Biochemist: How does a nanobody grip helices whose small and greasy side chains lie beside polar groups and charged loops? That is the problem at this site on a bacterial peroxiredoxin.

The target sequence: MSDEMPKTVIMCNHGDSDSVMAALIMGAAAAATGDQVLMFFQPGAAKMLVKGELEKYNGLPGLPDPIYLYDSIVTLDGKFILCELGLPNKGIKKEDLREEVEVRMAADFLLMAEGAAKFFSY

The starting nanobody, numbered sequentially like the target: QVQLQESGGGLVQPGGSLRLSCAASGFSVDSSRMSWVRQAPGEGREWVSSIRADGDKVYYADSVKGRFTIARDNVKNTLYLLMDSLKSDDTAVYYCARFHFSDGNLEMSWGQGTQVTVSS

The predicted pose of the binder on its target:
Amino acid sequence: MSDEMPKTVIMCNHGDSDSVMAALIMGAAAAATGDQVLMFFQPGAAKMLVKGELEKYNGLPGLPDPIYLYDSIVTLDGKFILCELGLPNKGIKKEDLREEVEVRMAADFLLMAEGAAKFFSY
Amino acid sequence: QVQLQESGGGLVQPGGSLRLSCAASGFSVDSSRMSWVRQAPGEGREWVSSIRADGDKVYYADSVKGRFTIARDNVKNTLYLLMDSLKSDDTAVYYCARFHFSDGNLEMSWGQGTQVTVSS
């Protein structure tokens, strides 16, 4: 048996509440069942990783607090990664991102995701 | 009501050992994924180790592999973290965390934490 935590990859390219909340819920569920969760945000969802943005989706009927989900994923060694192109494409400065967010090229992310068996796209 | 209470922290010299305990009530420690998480002053939380609910499969952060051991005692309903070869970088408040999926909801519960200080 491997001593590495199994991996779940979640790609997110849509910043609307339905897409982002679904990605966070699936990520938190995967983490809770024992996977390391790798969340890759493409430019279409990049703004959601800016400080204060996820909080705007708090209070949606029947859905958990997005920050609770985010913190749960991070706490279980999940990674939030922004595609580096999201910075120039959306005019985002790295210092405005949430502290846990890593900025990486897609190729670097694909290496991190080696061996993953579960893949979701939102 | 779920409750988690950590203990066993203290001041120790580099190379020393400690055993942390997490007494659980309101649930059985073998019914949920259990984790240890630590937080150093001024830093974010860092995952340390987990044990799965449906078996004894365990996982460790790279920074602690080979030095730390997670275990649980179902009779005492207690989670342990055995820490050997402690380094100054291990200085942190250590939390016991429970992750449980019930009734369509994900629930995460924390203890109050126990301070571990490694200094020469």

Structural biologist: All structures and outcomes here are computed, so experiments might show something different.

Biochemist: The first candidate is S50I/F99V/L106Y. In the binder's CDR3, F99 rests on target A32, S72 and L76, and L106 grazes target A28, A32 and Y68. S50 in CDR2 has no steady partner. Does this make a better binder?

Structural biologist: No, a worse one is predicted. No reliable pose emerges, so contacts cannot explain why, and the starting design stays.

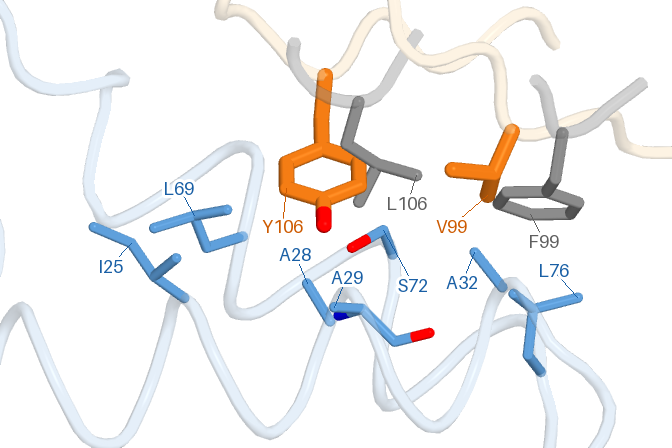
L106Y and F99V near target A28, A32 and L76, with old side chains gray, new ones orange and target residues blue. In every panel, a dashed line is a polar contact in that particular model; the discussion ignores those that don't recur across predictions.

Biochemist: Take L106V alone, at that loosely touching position. Beneficial, detrimental or neutral?

Structural biologist: Beneficial, by a large predicted margin, and it becomes the current lead. V106 packs against target A28, and its backbone hydrogen-bonds to target Y68, while binder F99 gains target T75. Valine may let the loop settle better against the helices.

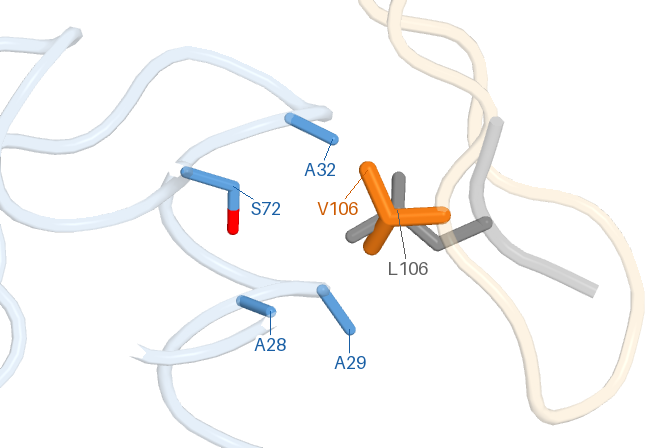
L106V with target A28, A29, A32 and S72.

Biochemist: R33 in CDR1 hydrogen-bonds to the target's A31 backbone and touches its A32, G34 and L76. Does R33A improve complementarity?

Structural biologist: No, predicted binding worsens. A33 merely brushes target A32. Although binder V106 gains target L69, that probably cannot repay the lost hydrogen bond and packing in this pose.

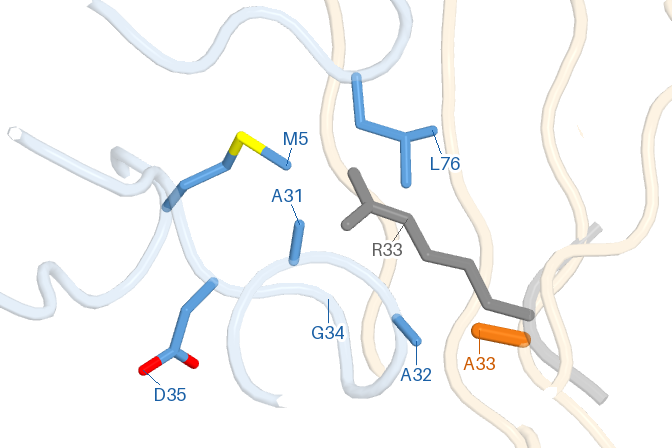
R33A with target A31, A32, G34 and L76.

Biochemist: Next is R52K/Y59L/M108W. In CDR2, R52 bonds to the target's T33 backbone and Y59 lies along its D3 to P6. In CDR3, M108 touches target Y68 and S72, with a backbone hydrogen bond to the former. Is this a better binder?

Structural biologist: Yes, it is predicted to be, and all three substitutions carry forward. K52 keeps the bond, touches target P6 and G34, and forms a salt bridge with target D35, though near the target's positive K118. L59 meets target E4, M5 and Q36. W108 spreads across target Y68, S72, T75 and L76, hydrogen-bonding to that serine. Both the charge pairing and the broad ring could help, but their shares cannot be separated.

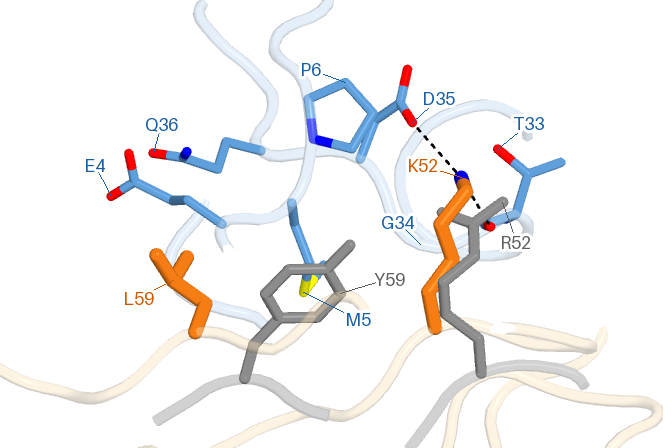
R52K and Y59L with target M5, P6, T33, D35 and Q36.

Biochemist: Binder R33 now touches target M5, G34 and L76 and bonds to the target backbone at A31, D35 and L76, while V106 rests on target Y68. How would you label R33A/V106F?

Structural biologist: Beneficial in the predictions, making it the current lead. The pose shifts, A33 meets target T33, and F106 covers target I25, A28, A29 and L69, with a backbone bond to target Y68. Small alanines plausibly leave room for a ring to lie against the helix. Since R33A alone hurts an earlier lead, I infer that phenylalanine compensates or that the shifted pose needs arginine less.

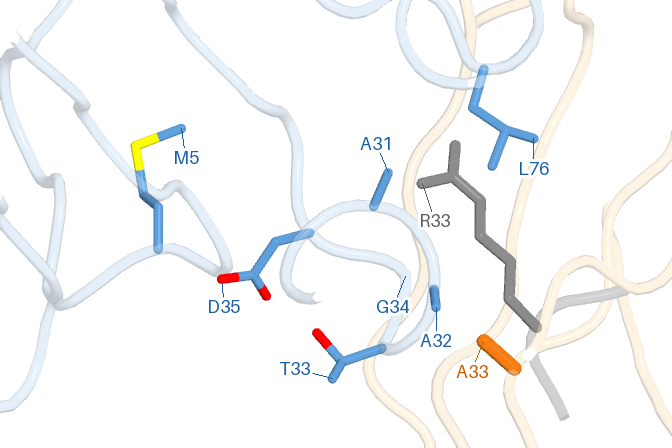
R33A with target A31, T33, D35 and L76.

Biochemist: F99V/F106V replaces that ring and binder F99, which touches target A28, A32, S72 and L76. Does the fit improve?

Structural biologist: No, modelled binding worsens. V99 keeps only target A32 and L76. V106 retains the backbone bond but trades the hydrophobic patch for target S72. Binder F101 moves onto much of that patch, apparently without making up for the missing rings.

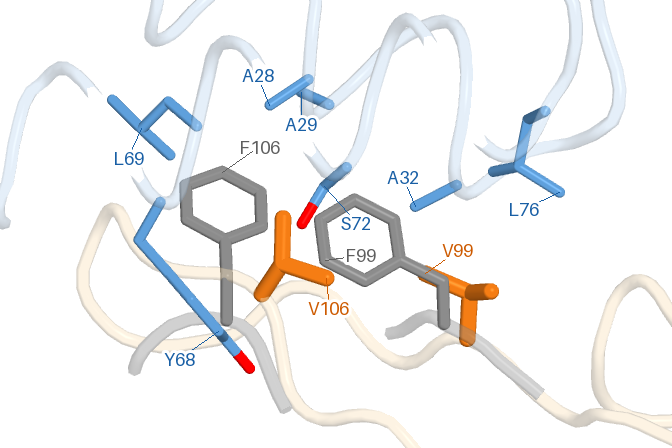
F99V and F106V with target A28, A32, Y68 and L76.

Biochemist: Does F99I alone, replacing the ring that spans target A28, A32, S72 and L76, make a better binder?

Structural biologist: No, it is predicted to be worse. I99 reaches only target A32. Hydrophobicity alone seems insufficient, as this shorter, beta-branched side chain fails to bridge the helices.

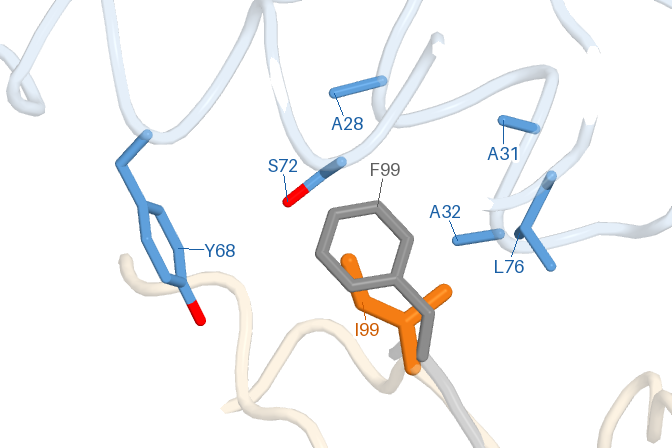
F99I with target A28, A32, S72 and L76.

Biochemist: Consider S35A/L59M/F106M. S35 in CDR1 grazes target L76, L59 touches target P6, D35 and Q36, and F106 covers its hydrophobic patch. Which label applies?

Structural biologist: Detrimental, as computed. A35 still only grazes, M59 meets target M5 and Q36, and M106 keeps target A28 and A29 but loses I25 and L69. Reduced coverage may be the cost, though no substitution is isolated.

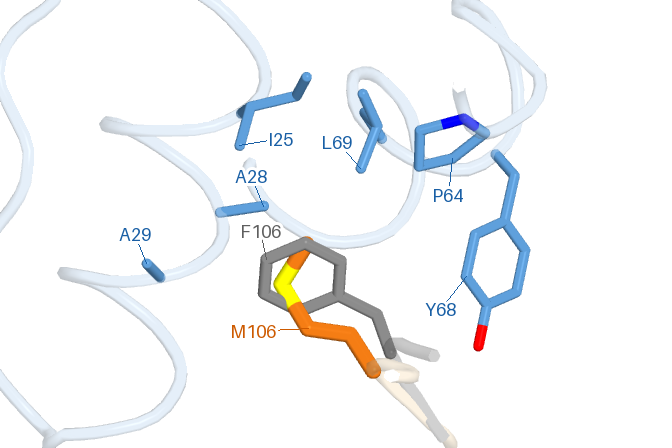
F106M with target I25, A28, A29 and L69.

Biochemist: S28 in CDR1 has no lasting contact, while L59 sits on target P6, D35 and Q36. Does S28T/L59Y improve complementarity?

Structural biologist: No, binding is expected to weaken. T28 also finds no partner, and Y59 touches just target M5. That makes the loss of leucine's contacts the likelier cause.

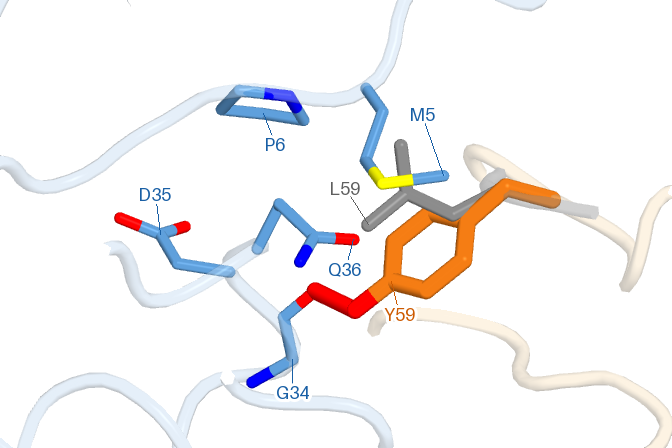
L59Y with target M5, P6, D35 and Q36.

Biochemist: A33V/F99Y/F106L alters the alanine beside target T33 and both phenylalanines on the helices. Is the binder any better?

Structural biologist: No, it is predicted to be far worse. V33 adds target G34, and Y99 keeps its packing and hydrogen-bonds to target S72. However, L106 misses target I25 and L69, and binder K52 loses its bond to target T33. Those losses, or the cost of stripping water from a hydroxyl, may outweigh the gains.

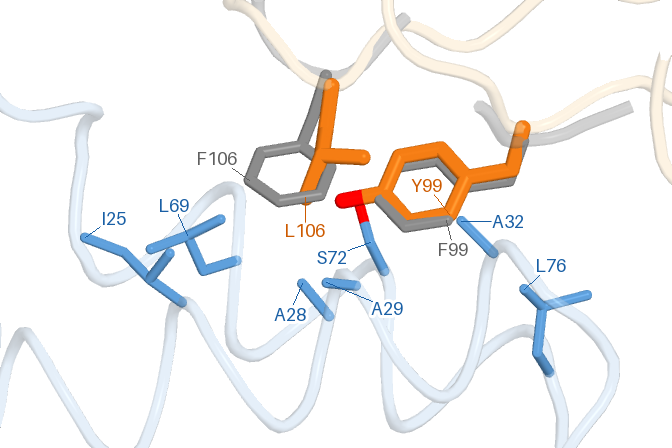
F99Y and F106L with target I25, A28, L69 and S72.

Biochemist: K52R/F106V/W108L changes the lysine paired with target D35, the ring reaching target I25, and the tryptophan over target Y68, S72, T75 and L76. Beneficial, detrimental or neutral?

Structural biologist: Strongly detrimental in the predictions. R52 keeps the salt bridge but loses the bond to target T33. V106 and L108 both make backbone bonds to target Y68, and V106 packs there, but the broad aromatic coverage is gone, which probably matters.

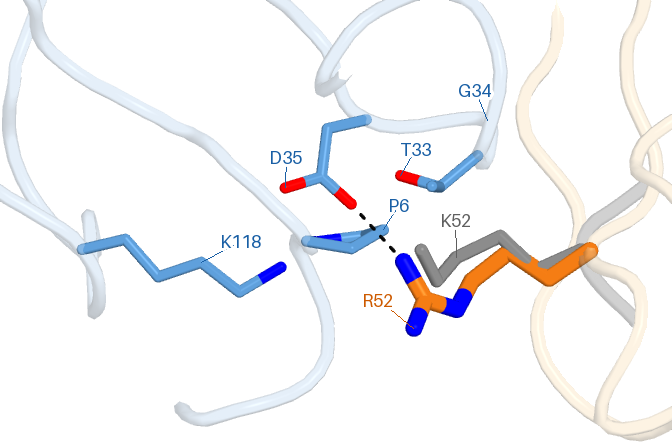
K52R with target T33, D35 and K118.

Biochemist: Binder S35 and S50 only skim target L76 and G34, respectively, and F99 bridges the helices. Does S35I/S50R/F99Y improve the fit?

Structural biologist: No, computed binding worsens sharply. I35 and R50 both meet target L76, R50 bonds to the target backbone at G34 and L76, and Y99 keeps the ring's contacts. Meanwhile, binder W47 loses target L76, and L59 loses target P6 and Q36. The added bulk may displace useful packing, and tyrosine's hydroxyl has no evident target partner.

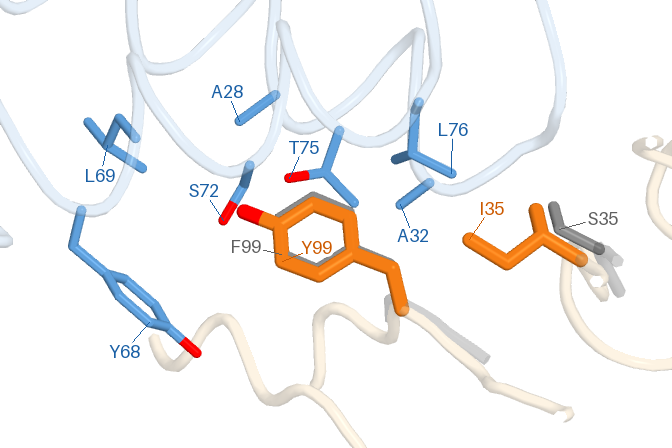
F99Y and S35I with target A28, A32, S72 and L76.

Biochemist: D103 in CDR3 makes no stable contact, unlike L59 around target Q36 and F106 on its patch. Does L59Y/D103G/F106V make a better binder?

Structural biologist: No, a much worse one is predicted. Y59 lies along target E4, M5 and P6. V106 touches target P64, Y68 and L69, leaving the helix that carries I25. Lost packing is a plausible cause, and glycine might also loosen the loop.

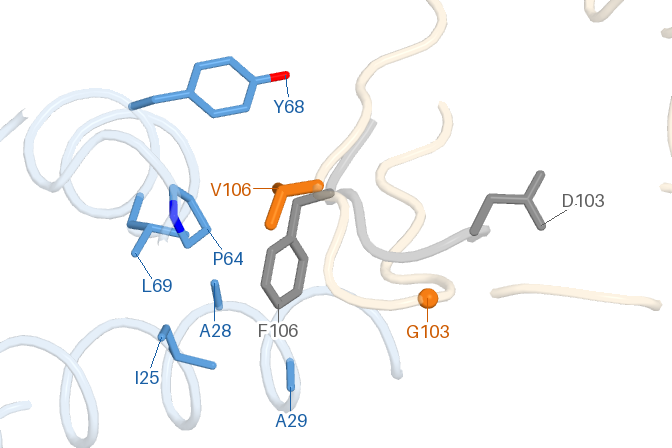
F106V and D103G with target I25, P64, Y68 and L69.

Biochemist: What label fits F99L/E107M? F99 spans the helices, and E107 in CDR3 just brushes target Y68.

Structural biologist: Neutral, with predicted binding about the same, so the current lead stays. M107 remains peripheral, and L99 holds target A32, S72 and L76. Leucine branches farther from the backbone than isoleucine, which may preserve the bridge.

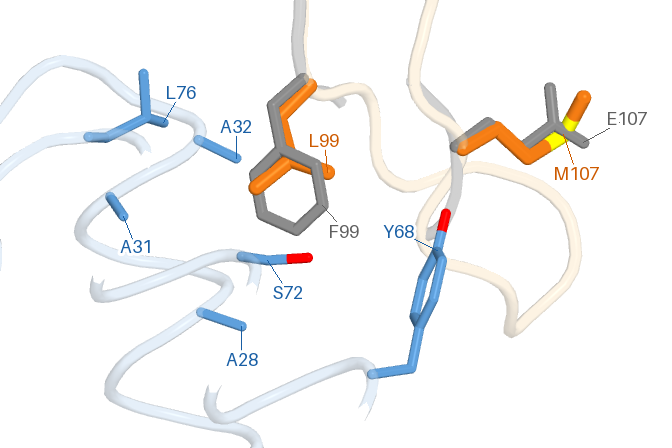
F99L and E107M with target A32, Y68, S72 and L76.

Biochemist: Binder A33 touches target T33, S50 skims target G34, and L59 meets target P6, D35 and Q36. Does A33R/S50D/L59Y improve complementarity?

Structural biologist: No, predicted binding declines. R33 bonds to the target backbone at A31 and D35, D50 hardly reaches target M5, and Y59 follows target D3 to P6. Binder K52 loses both its salt bridge and its hydrogen bond, which may outweigh arginine's return.

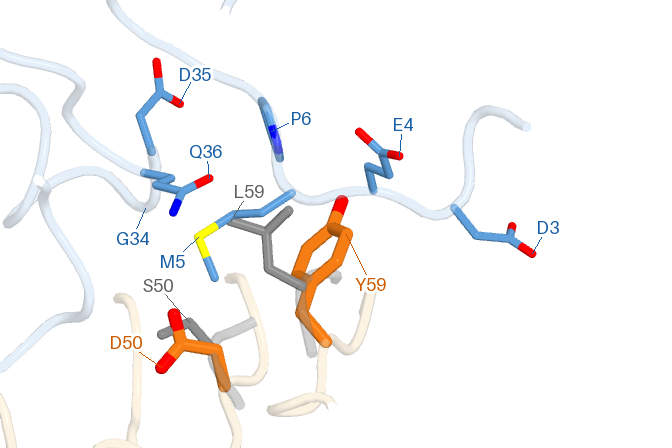
L59Y and S50D with target E4, M5, P6 and D35.

Biochemist: Which design comes out best overall?

Structural biologist: The one carrying R33A/R52K/Y59L/L106F/M108W, predicted to bind far better than the start, with a confidently modelled interface.

Its sequence: QVQLQESGGGLVQPGGSLRLSCAASGFSVDSSAMSWVRQAPGEGREWVSSIKADGDKVLYADSVKGRFTIARDNVKNTLYLLMDSLKSDDTAVYYCARFHFSDGNFEWSWGQGTQVTVSS

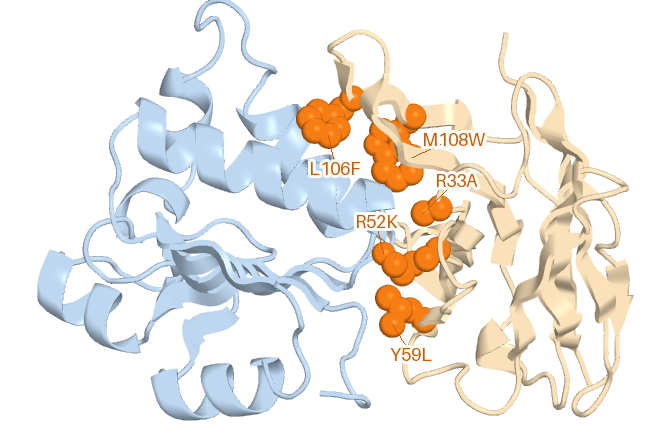
The whole final complex, with the target pale blue, the binder pale orange and side chains that differ from the start as orange spheres.

Biochemist: So what does this target want from a binder?

Structural biologist: The predictions favor broad hydrophobic coverage of the helices by CDR3: F106 over target I25, A28, A29 and L69, phenylalanine or perhaps leucine at 99 bridging target A32 and L76, and W108 packing around and bonding to target S72. Framework W47 and W110 flank these, on target T75 to D77. At the polar edge, they favor binder K52 by target D35 and L59 by target Q36, with alanine acceptable at binder position 33 alongside F106. Most of these preferences come from combined substitutions, so individual credit is uncertain.

Within the binder, the predictions argue against isoleucine at 99 and, less directly, against valine or tyrosine there, giving up the rings at 106 and 108, restoring tyrosine at 59, or crowding 35 and 50. Extra hydrogen bonds appear to be a poor trade when established contacts are lost.